# Designing a minibinder for a bacterial histidine phosphatase family protein

Target sequence: MKRWQYWWLVICPLALLMACQPRTEETKAKQPLVVFLVRHAEKVDASRDPDLSAAGKARAEELASGLRDAKIEHVHSSDYIRTRDTAAPIAARLKLTVELYDPKDLSVLVKKLREAGGRHLVVGHSTSTPVAVKLLGGEPGPPIVESAEFDRLYIVTIDTKGEASTVLVRYGKPFKKVDIE

Starting minibinder, 66 residues: MSEKEKFEELLEELIKEIAKERGLTPEEVKMKREELMYAGEIFMAQYPGKDAEFIIKKVKEFYEDF

The two are predicted to dock like this:
Amino acid sequence: MKRWQYWWLVICPLALLMACQPRTEETKAKQPLVVFLVRHAEKVDASRDPDLSAAGKARAEELASGLRDAKIEHVHSSDYIRTRDTAAPIAARLKLTVELYDPKDLSVLVKKLREAGGRHLVVGHSTSTPVAVKLLGGEPGPPIVESAEFDRLYIVTIDTKGEASTVLVRYGKPFKKVDIE
Amino acid sequence: MSEKEKFEELLEELIKEIAKERGLTPEEVKMKREELMYAGEIFMAQYPGKDAEFIIKKVKEFYEDF
Repeated sequence: MKRWQYWWLVICPLALLMACQPRTEETKAKQPLVVFLVRHAEKVDASRDPDLSAAGKARAEELASGLRDAKIEHVHSSDYIRTRDTAAPIAARLKLTVELYDPKDLSVLVKKLREAGGRHLVVGHSTSTPVAVKLLGGEPGPPIVESAEFDRLYIVTIDTKGEASTVLVRYGKPFKKVDIE
Repeated sequence: MSEKEKFEELLEELIKEIAKERGLTPEEVKMKREELMYAGEIFMAQYPGKDAEFIIKKVKEFYEDF
């Protein structure tokens, strides 16, 4: 009867081997994704490719300060002056290259983010930013007020099970809805 | 036909035009449809009471005006 008490030792080695097995296809979903999404900062005018205004440059610096410890690994921008210049201060602080994406192909961007995992900043536009939030499985809330709303910071987290959650915070000079109505 | 159903028909026509112009694969067409459908939903919420032709114009501007 004493030899039967060692059966649990045989089972224990098998349990250890199962725990040390290569990850299954399900464990590939253990690449959590955190995406920080903002609209470009304030622009000087309504031309096709305007510079940031003084207020917009200040907002870009506030973004860089606010996200400095967010452990962002990649910074993405559409190819416009206002979006690149919103991205530039945080990218420079983190010693990251600004990676360009086509804002007309947001599904392609989102697919790439999901496949890569990790922690990303995406700088976009008043419509494309909520669309990107939605495509990530997040909740974008009401439309961005294009004329005056530059202070949304979306944080979309997709866990290892593929479930998304959204946090919307505000940064820099606040948008006040009364300023427009 | 509801305005949403009319918008969906107009959107499908736009998607076909984009797919031909850019040579999209069927998978890329599916992804583009999802993207532009949601853009349309945003514009419907932003412009309540506007008809499908107004909303598809906003979607075209979103696609073309970057």

The site on this histidine phosphatase family protein combines a polar stretch, Lys104 to Ser107, with a more hydrophobic surface around Thr127, Pro130, Val131, Leu135 and Pro143. The binder lays its helix 2 across both, while its helix 3 and tail lie toward the target's Ser128, His125 and Tyr80. All structures and binding effects here are calculated, and experiments would be needed to confirm them.

Each step mutates the running best, initially the starting design, and is compared with it.

## Helices 1 and 2

Q: Step 1 makes E35N in helix 2. What happens?

A: Predicted affinity is far lower, and the starting design stays. Binder Glu35 hydrogen-bonds to the backbone of target Leu106 and Ser107, at the beginning of a helix, where exposed NH groups typically welcome a negative charge. Asparagine is shorter and neutral, and no reliable binding position emerges with it.

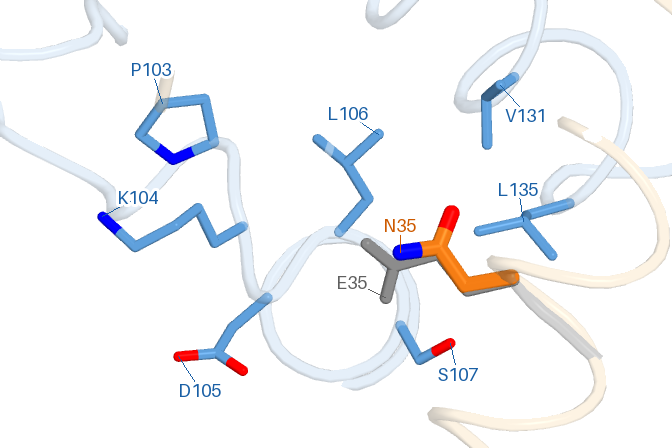
E35N laid onto the earlier design's pose, with the old side chain gray, the new one orange, and target residues including Leu106 and Ser107 blue. In every panel, a dashed line is a polar contact in that particular model; some don't hold up in repeat predictions, and the text doesn't count them.

Q: How does E12D, in helix 1, fare in step 2?

A: Predicted affinity increases greatly, and this becomes the running best. Neither residue keeps in contact with the target. Elsewhere, binder Glu34 and Tyr38 gain target Leu135, and binder Ala45 gains target Pro143, while Tyr38 leaves target Pro140. The effect is presumably indirect, and the contacts do not reveal how it arises.

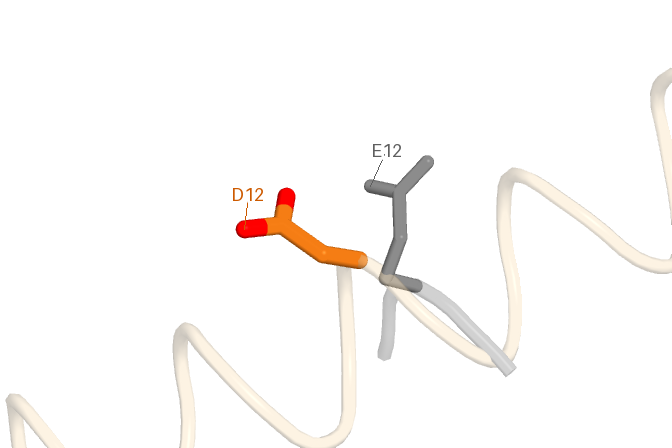
E12D, with no target residue near enough to draw.

## The face toward Thr127, Val131 and Leu135

Q: Step 3 tries F43M in helix 2. What is the effect?

A: The mutation is predicted to be very damaging and is dropped. Binder Phe43 rests against target Thr127, which methionine only grazes. Binder Glu35 also loses a hydrogen bond to target Ser107, and nearby packing rearranges. A flexible chain may be a poor substitute for a flat, rigid ring.

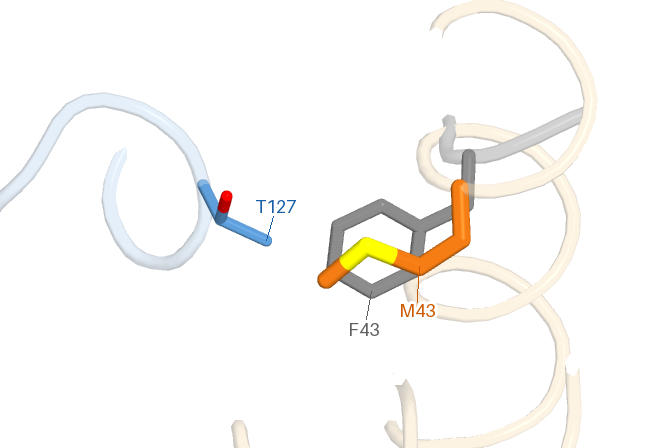
F43M beside target Thr127.

Q: What comes of pairing Y38N in helix 2 with Y63W in helix 3 in step 4?

A: The pair is expected to hurt badly and is not kept. Binder Tyr38 covers target Lys134 and Leu135, whereas asparagine reaches only Lys134. Binder residue 63 just brushes target Lys104 either way. New contacts, including a salt bridge from binder Glu27 to target Lys111, do not compensate. Uncovering Leu135 is a plausible cause, but neither mutation is tested alone.

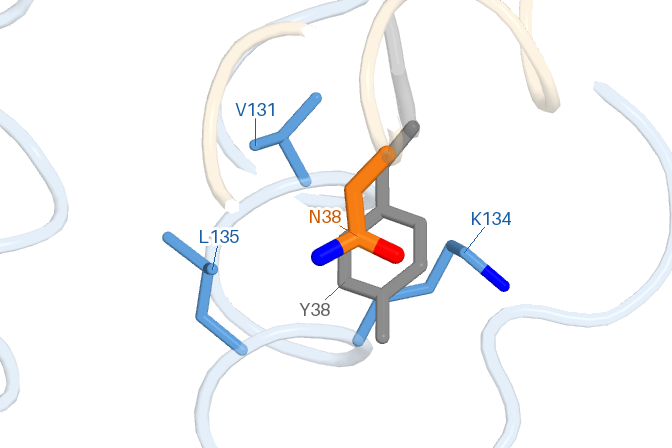
Y38N with target Val131, Lys134 and Leu135.

Q: And F43L, in step 5?

A: Predicted affinity decreases sharply, so the binder keeps Phe43. Leucine still lies against target Thr127, so the contacts do not explain the drop. Together with methionine, it suggests that hydrophobicity alone is insufficient here.

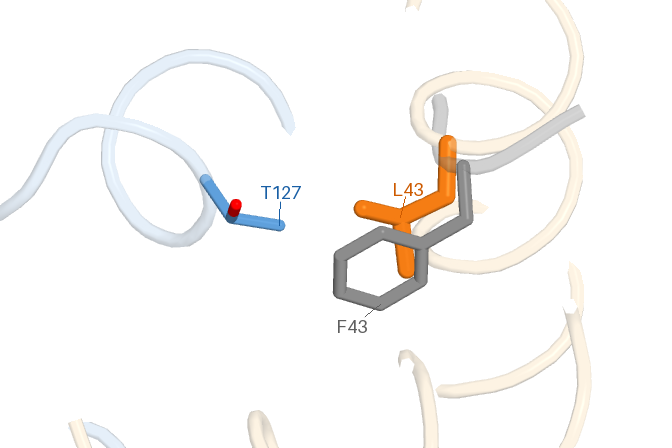
F43L next to target Thr127.

Q: Step 6 introduces A39V in helix 2. How does it compare?

A: It is predicted to be harmful and is set aside. Valine turns alanine's glancing touch on target Val131 into real packing, but binder Ile42 loses target Pro130 and Val131, and binder Tyr38 loses target Leu135. The branched side chain may hold its neighbours off the surface.

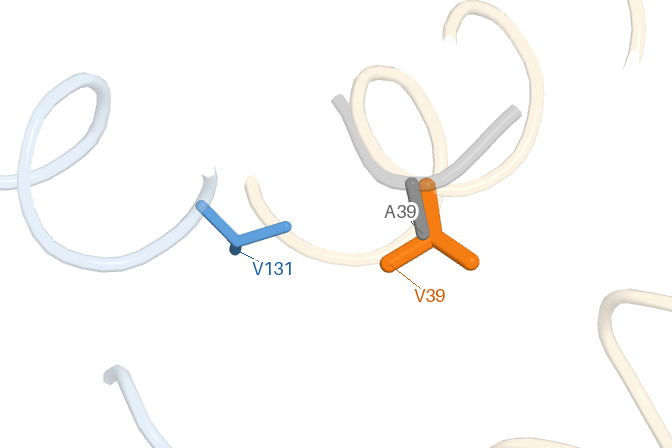
A39V facing target Val131.

Q: What do I42V in helix 2 and Y63K do together in step 7?

A: Predicted affinity is much lower, leaving the running best unchanged. Binder Ile42 sits against target Pro130 and Val131, which the shorter valine no longer holds, and Lys63 loses the tyrosine's faint contact with target Lys104. The binder moves, its Ala45 leaves target Pro143, and its Glu35 approaches the like-charged target Asp105. Lost hydrophobic packing may matter, though either mutation could be responsible.

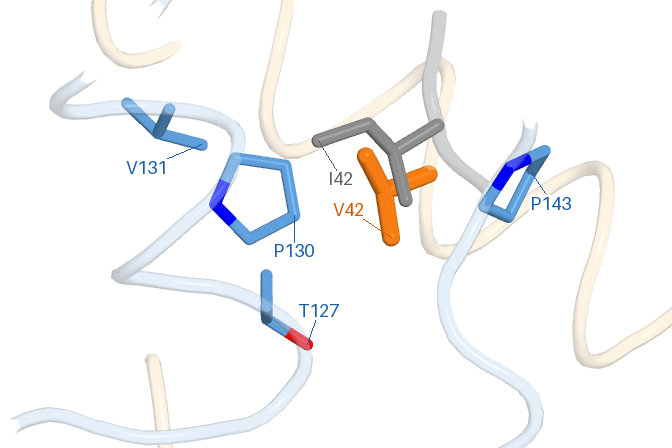
I42V with target Thr127, Pro130, Val131 and Pro143.

Q: What does F43Y bring in step 8?

A: It is predicted to be tolerated, with about the same result, so Phe43 stays in the binder. Tyrosine preserves the packing against target Thr127 and adds a hydrogen bond to it, while binder Ile42 gains target Pro143. The aromatic ring seems to be what counts, with no clear benefit from the hydroxyl.

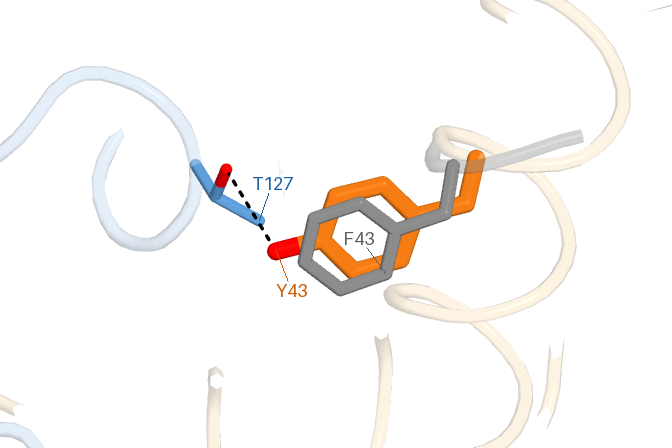
F43Y alongside target Thr127.

## The binder's tail

Q: Step 9 changes the C-terminal residue with F66V. What follows?

A: The mutation is predicted to be advantageous and joins E12D in the running best. Binder Phe66 touches target Tyr80, Pro103, Lys104, His125 and Ser128. Valine gives up Lys104 and Ser128 but keeps the rest, and binder Ile42 gains target Pro143. A compact hydrophobic group may let the binder settle better, even though it touches less.

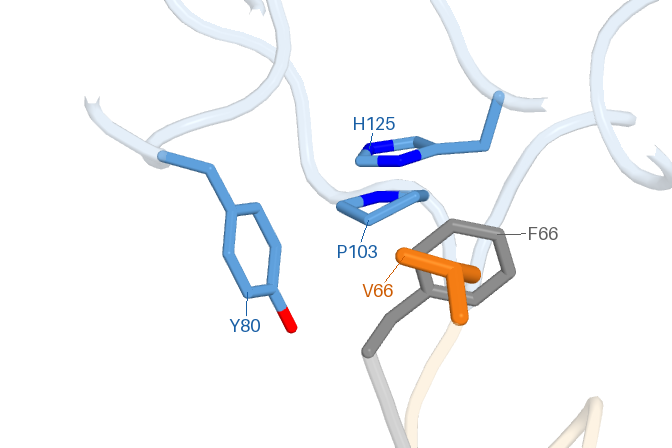
F66V near target Tyr80, Pro103 and His125, with the old binder laid onto the new pose.

## Helix 2, from Lys104 across to Thr127

Q: Step 10 makes E35D. What is the outcome?

A: Predicted affinity falls steeply, and the mutation is discarded. Binder Glu35 hydrogen-bonds to the backbone of target Leu106 and Ser107 and also to the serine's side chain. Aspartate keeps the charge but is a methylene shorter, and the complex can no longer be modelled with confidence. Reach appears to matter as well as charge.

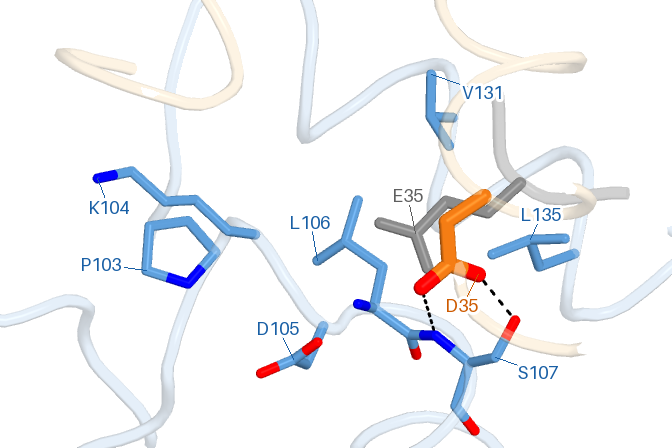
E35D with target residues Pro103 to Ser107, Val131 and Leu135.

Q: How about E35T, in step 11?

A: This is expected to hurt severely, so the binder retains Glu35. No dependable pose is found. Threonine can form hydrogen bonds, but it is short and uncharged, and probably cannot span the gap to target Leu106 and Ser107.

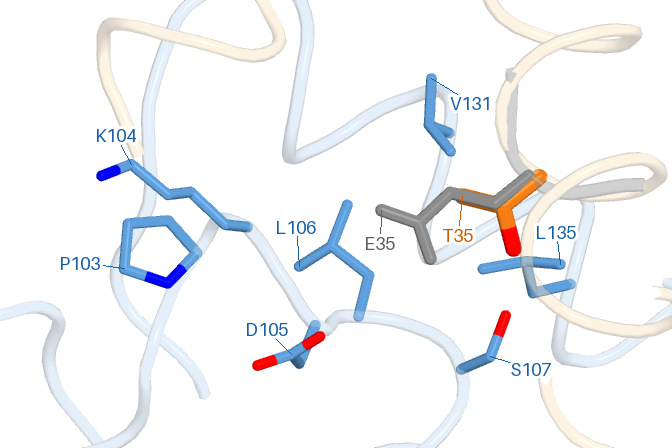
E35T laid onto the earlier design's pose, near target Asp105, Leu106 and Ser107.

Q: What happens with F43E in step 12?

A: It is predicted to be highly harmful and is not adopted. Glutamate loses the ring's contact with target Thr127. Farther off, binder Lys32 loses its hydrogen bond to the target Lys104 backbone, and binder Glu35 lets go of target Ser107 and nears target Asp105. The ring may therefore help position the whole helix.

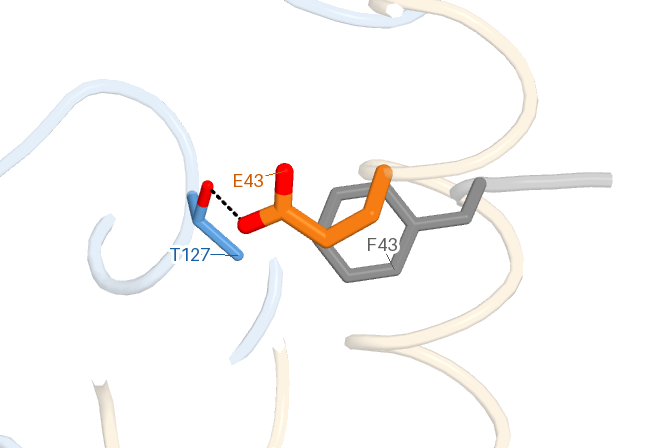
F43E and target Thr127.

Q: Step 13 places K32Y in helix 2. How does the design respond?

A: Predicted affinity decreases greatly, and the lysine stays. Binder Lys32 forms a salt bridge with target Asp105 and a hydrogen bond to the target Lys104 backbone. With tyrosine, the binder's placement becomes uncertain. A bulky, neutral ring presumably cannot do both jobs of a flexible, positively charged side chain.

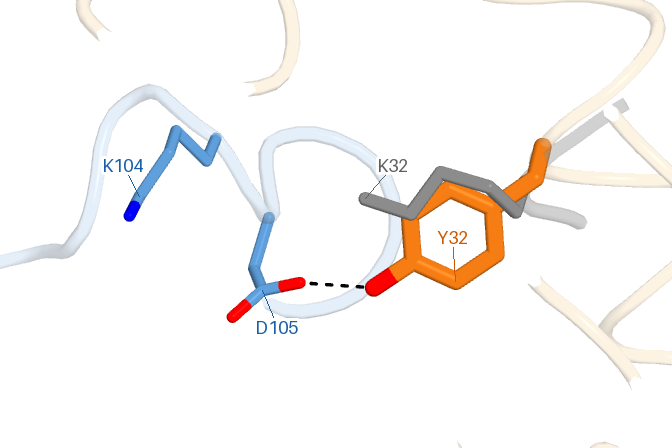
K32Y beside target Lys104 and Asp105.

Q: Step 14 combines E27N and E35L, both in helix 2. What results?

A: Together they are predicted to be very damaging, and neither is kept. No trustworthy complex emerges. Asparagine lacks the charge for binder Glu27's salt bridge to target Lys111, and leucine cannot make binder Glu35's hydrogen bonds to target Leu106 and Ser107. The earlier steps suggest that losing Glu35 could suffice, so the value of Glu27 remains open.

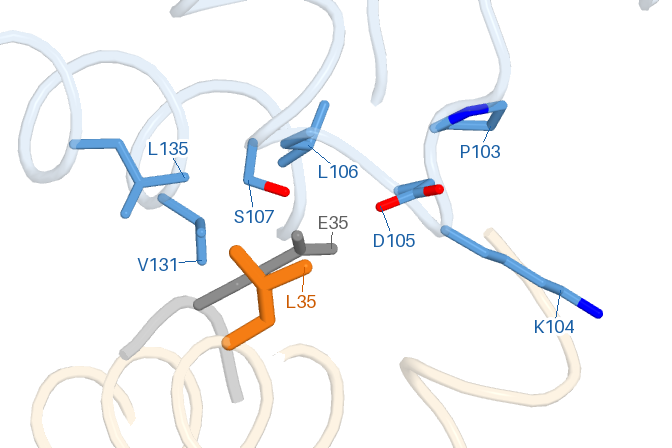
E35L with target residues Pro103 to Ser107, Val131 and Leu135.

## Around Ser107 and Tyr80, and helix 1

Q: In step 15, how do M31N in helix 2 and D65Q in the tail fare?

A: Predicted affinity is far lower, and the running best stands. Binder Met31 lies against target Ser107 and hydrogen-bonds to it through its own backbone, while asparagine hardly reaches it. Binder Asp65 has a salt bridge to target Arg48 and a hydrogen bond to target Tyr80, and neutral glutamine keeps neither. Binder Val66 also loses Tyr80, and binder Ile42 loses target Pro143. Both sites give up contacts, so the cost cannot be assigned to one.

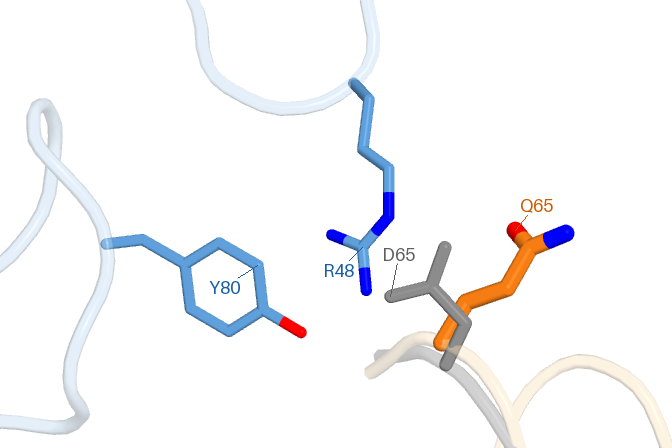
D65Q with target Arg48 and Tyr80.

Q: What does K4R, in helix 1, do in step 16?

A: It is predicted to be harmless but brings no clear gain, so it is not carried forward. Neither side chain engages the target, and both are positively charged, which fits the unchanged result.

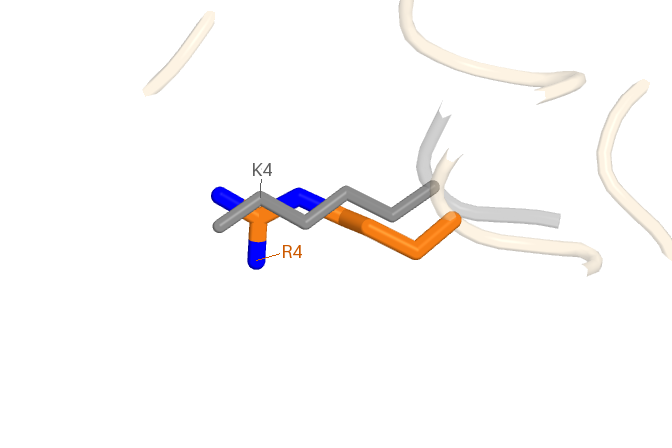
K4R, with no target residue within drawing range.

## The surface around Pro143 and Thr127

Q: Step 17 pairs I42Y with A45V in helix 2. What is the effect?

A: The pair is expected to help, and both enter the running best. Like the isoleucine, binder Tyr42 contacts target Pro130 and Pro143, but it trades Val131 for Thr127 and hydrogen-bonds to the backbone of target Ser126 and Ile144. Binder Val45 touches Pro143, as alanine does, while binder Glu41 loses a salt bridge to target Lys134. A ring with a polar tip plausibly suits this mix of prolines and exposed backbone, but no variant separates the two mutations.

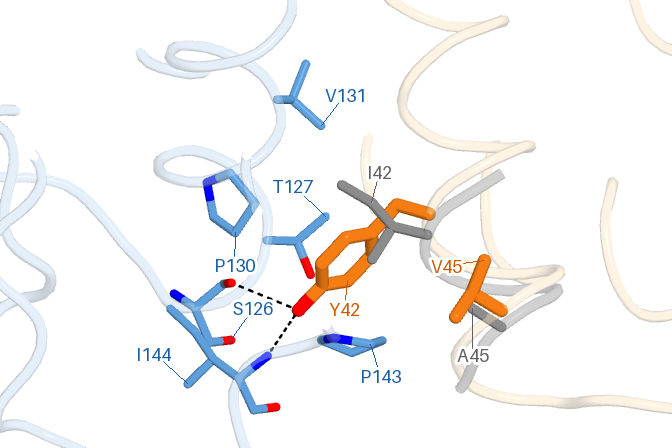
I42Y and A45V with target Ser126, Thr127, Pro130, Val131, Pro143 and Ile144.

Q: How does F43N fare in step 18?

A: Predicted affinity drops heavily, and the mutation is rejected. The small, polar asparagine loses phenylalanine's contact with target Thr127, the binder changes position, and its Val66 leaves target Pro103. This again points to a need for an aromatic ring.

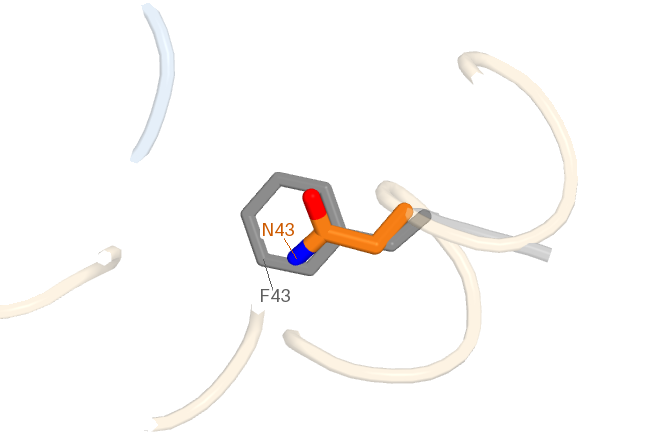
F43N, with the old binder laid onto the new pose and no target residue close enough to show.

## What this target wants from a binder

The best design comes from step 17 and carries E12D, I42Y, A45V and F66V. Its predicted affinity is far higher than the starting design's, and its interface is modelled with confidence.

Final sequence: MSEKEKFEELLDELIKEIAKERGLTPEEVKMKREELMYAGEYFMVQYPGKDAEFIIKKVKEFYEDV

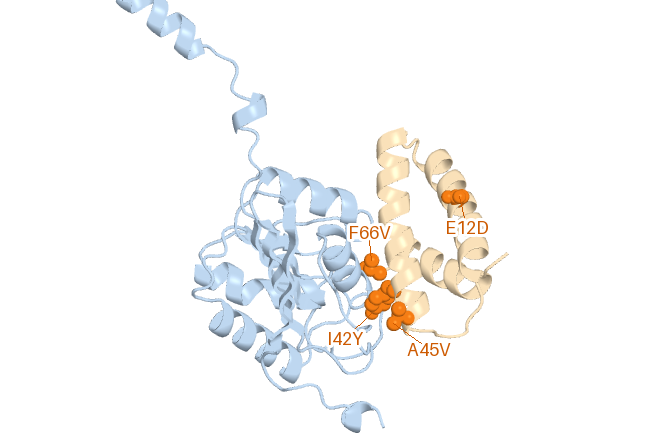
The whole final complex, with the target pale blue, the binder pale orange, and side chains that differ from the start as orange spheres.

The predictions favor a binder anchored by helix 2. At the polar end, they call for glutamate at binder position 35, reaching the backbone of target Leu106 and Ser107, and lysine at binder position 32, pairing with target Asp105. Shorter or neutral replacements at 35, and tyrosine at 32, are best avoided.

Farther along, they favor phenylalanine or tyrosine at binder position 43 against target Thr127, over aliphatic or non-aromatic polar side chains. Binder position 39 does better as alanine than as valine. Binder Tyr42 and Val45 are favored as a pair around target Pro143. Binder Tyr38, Met31 and Asp65 seem worth keeping, though each is changed only alongside another residue.

In the tail, valine is preferred to phenylalanine at binder position 66, beside target Tyr80, Pro103 and His125. Aspartate is strongly favored over glutamate at binder position 12, despite lying off the interface. An added contact is not in itself a predicted gain, especially when it costs neighbouring residues theirs.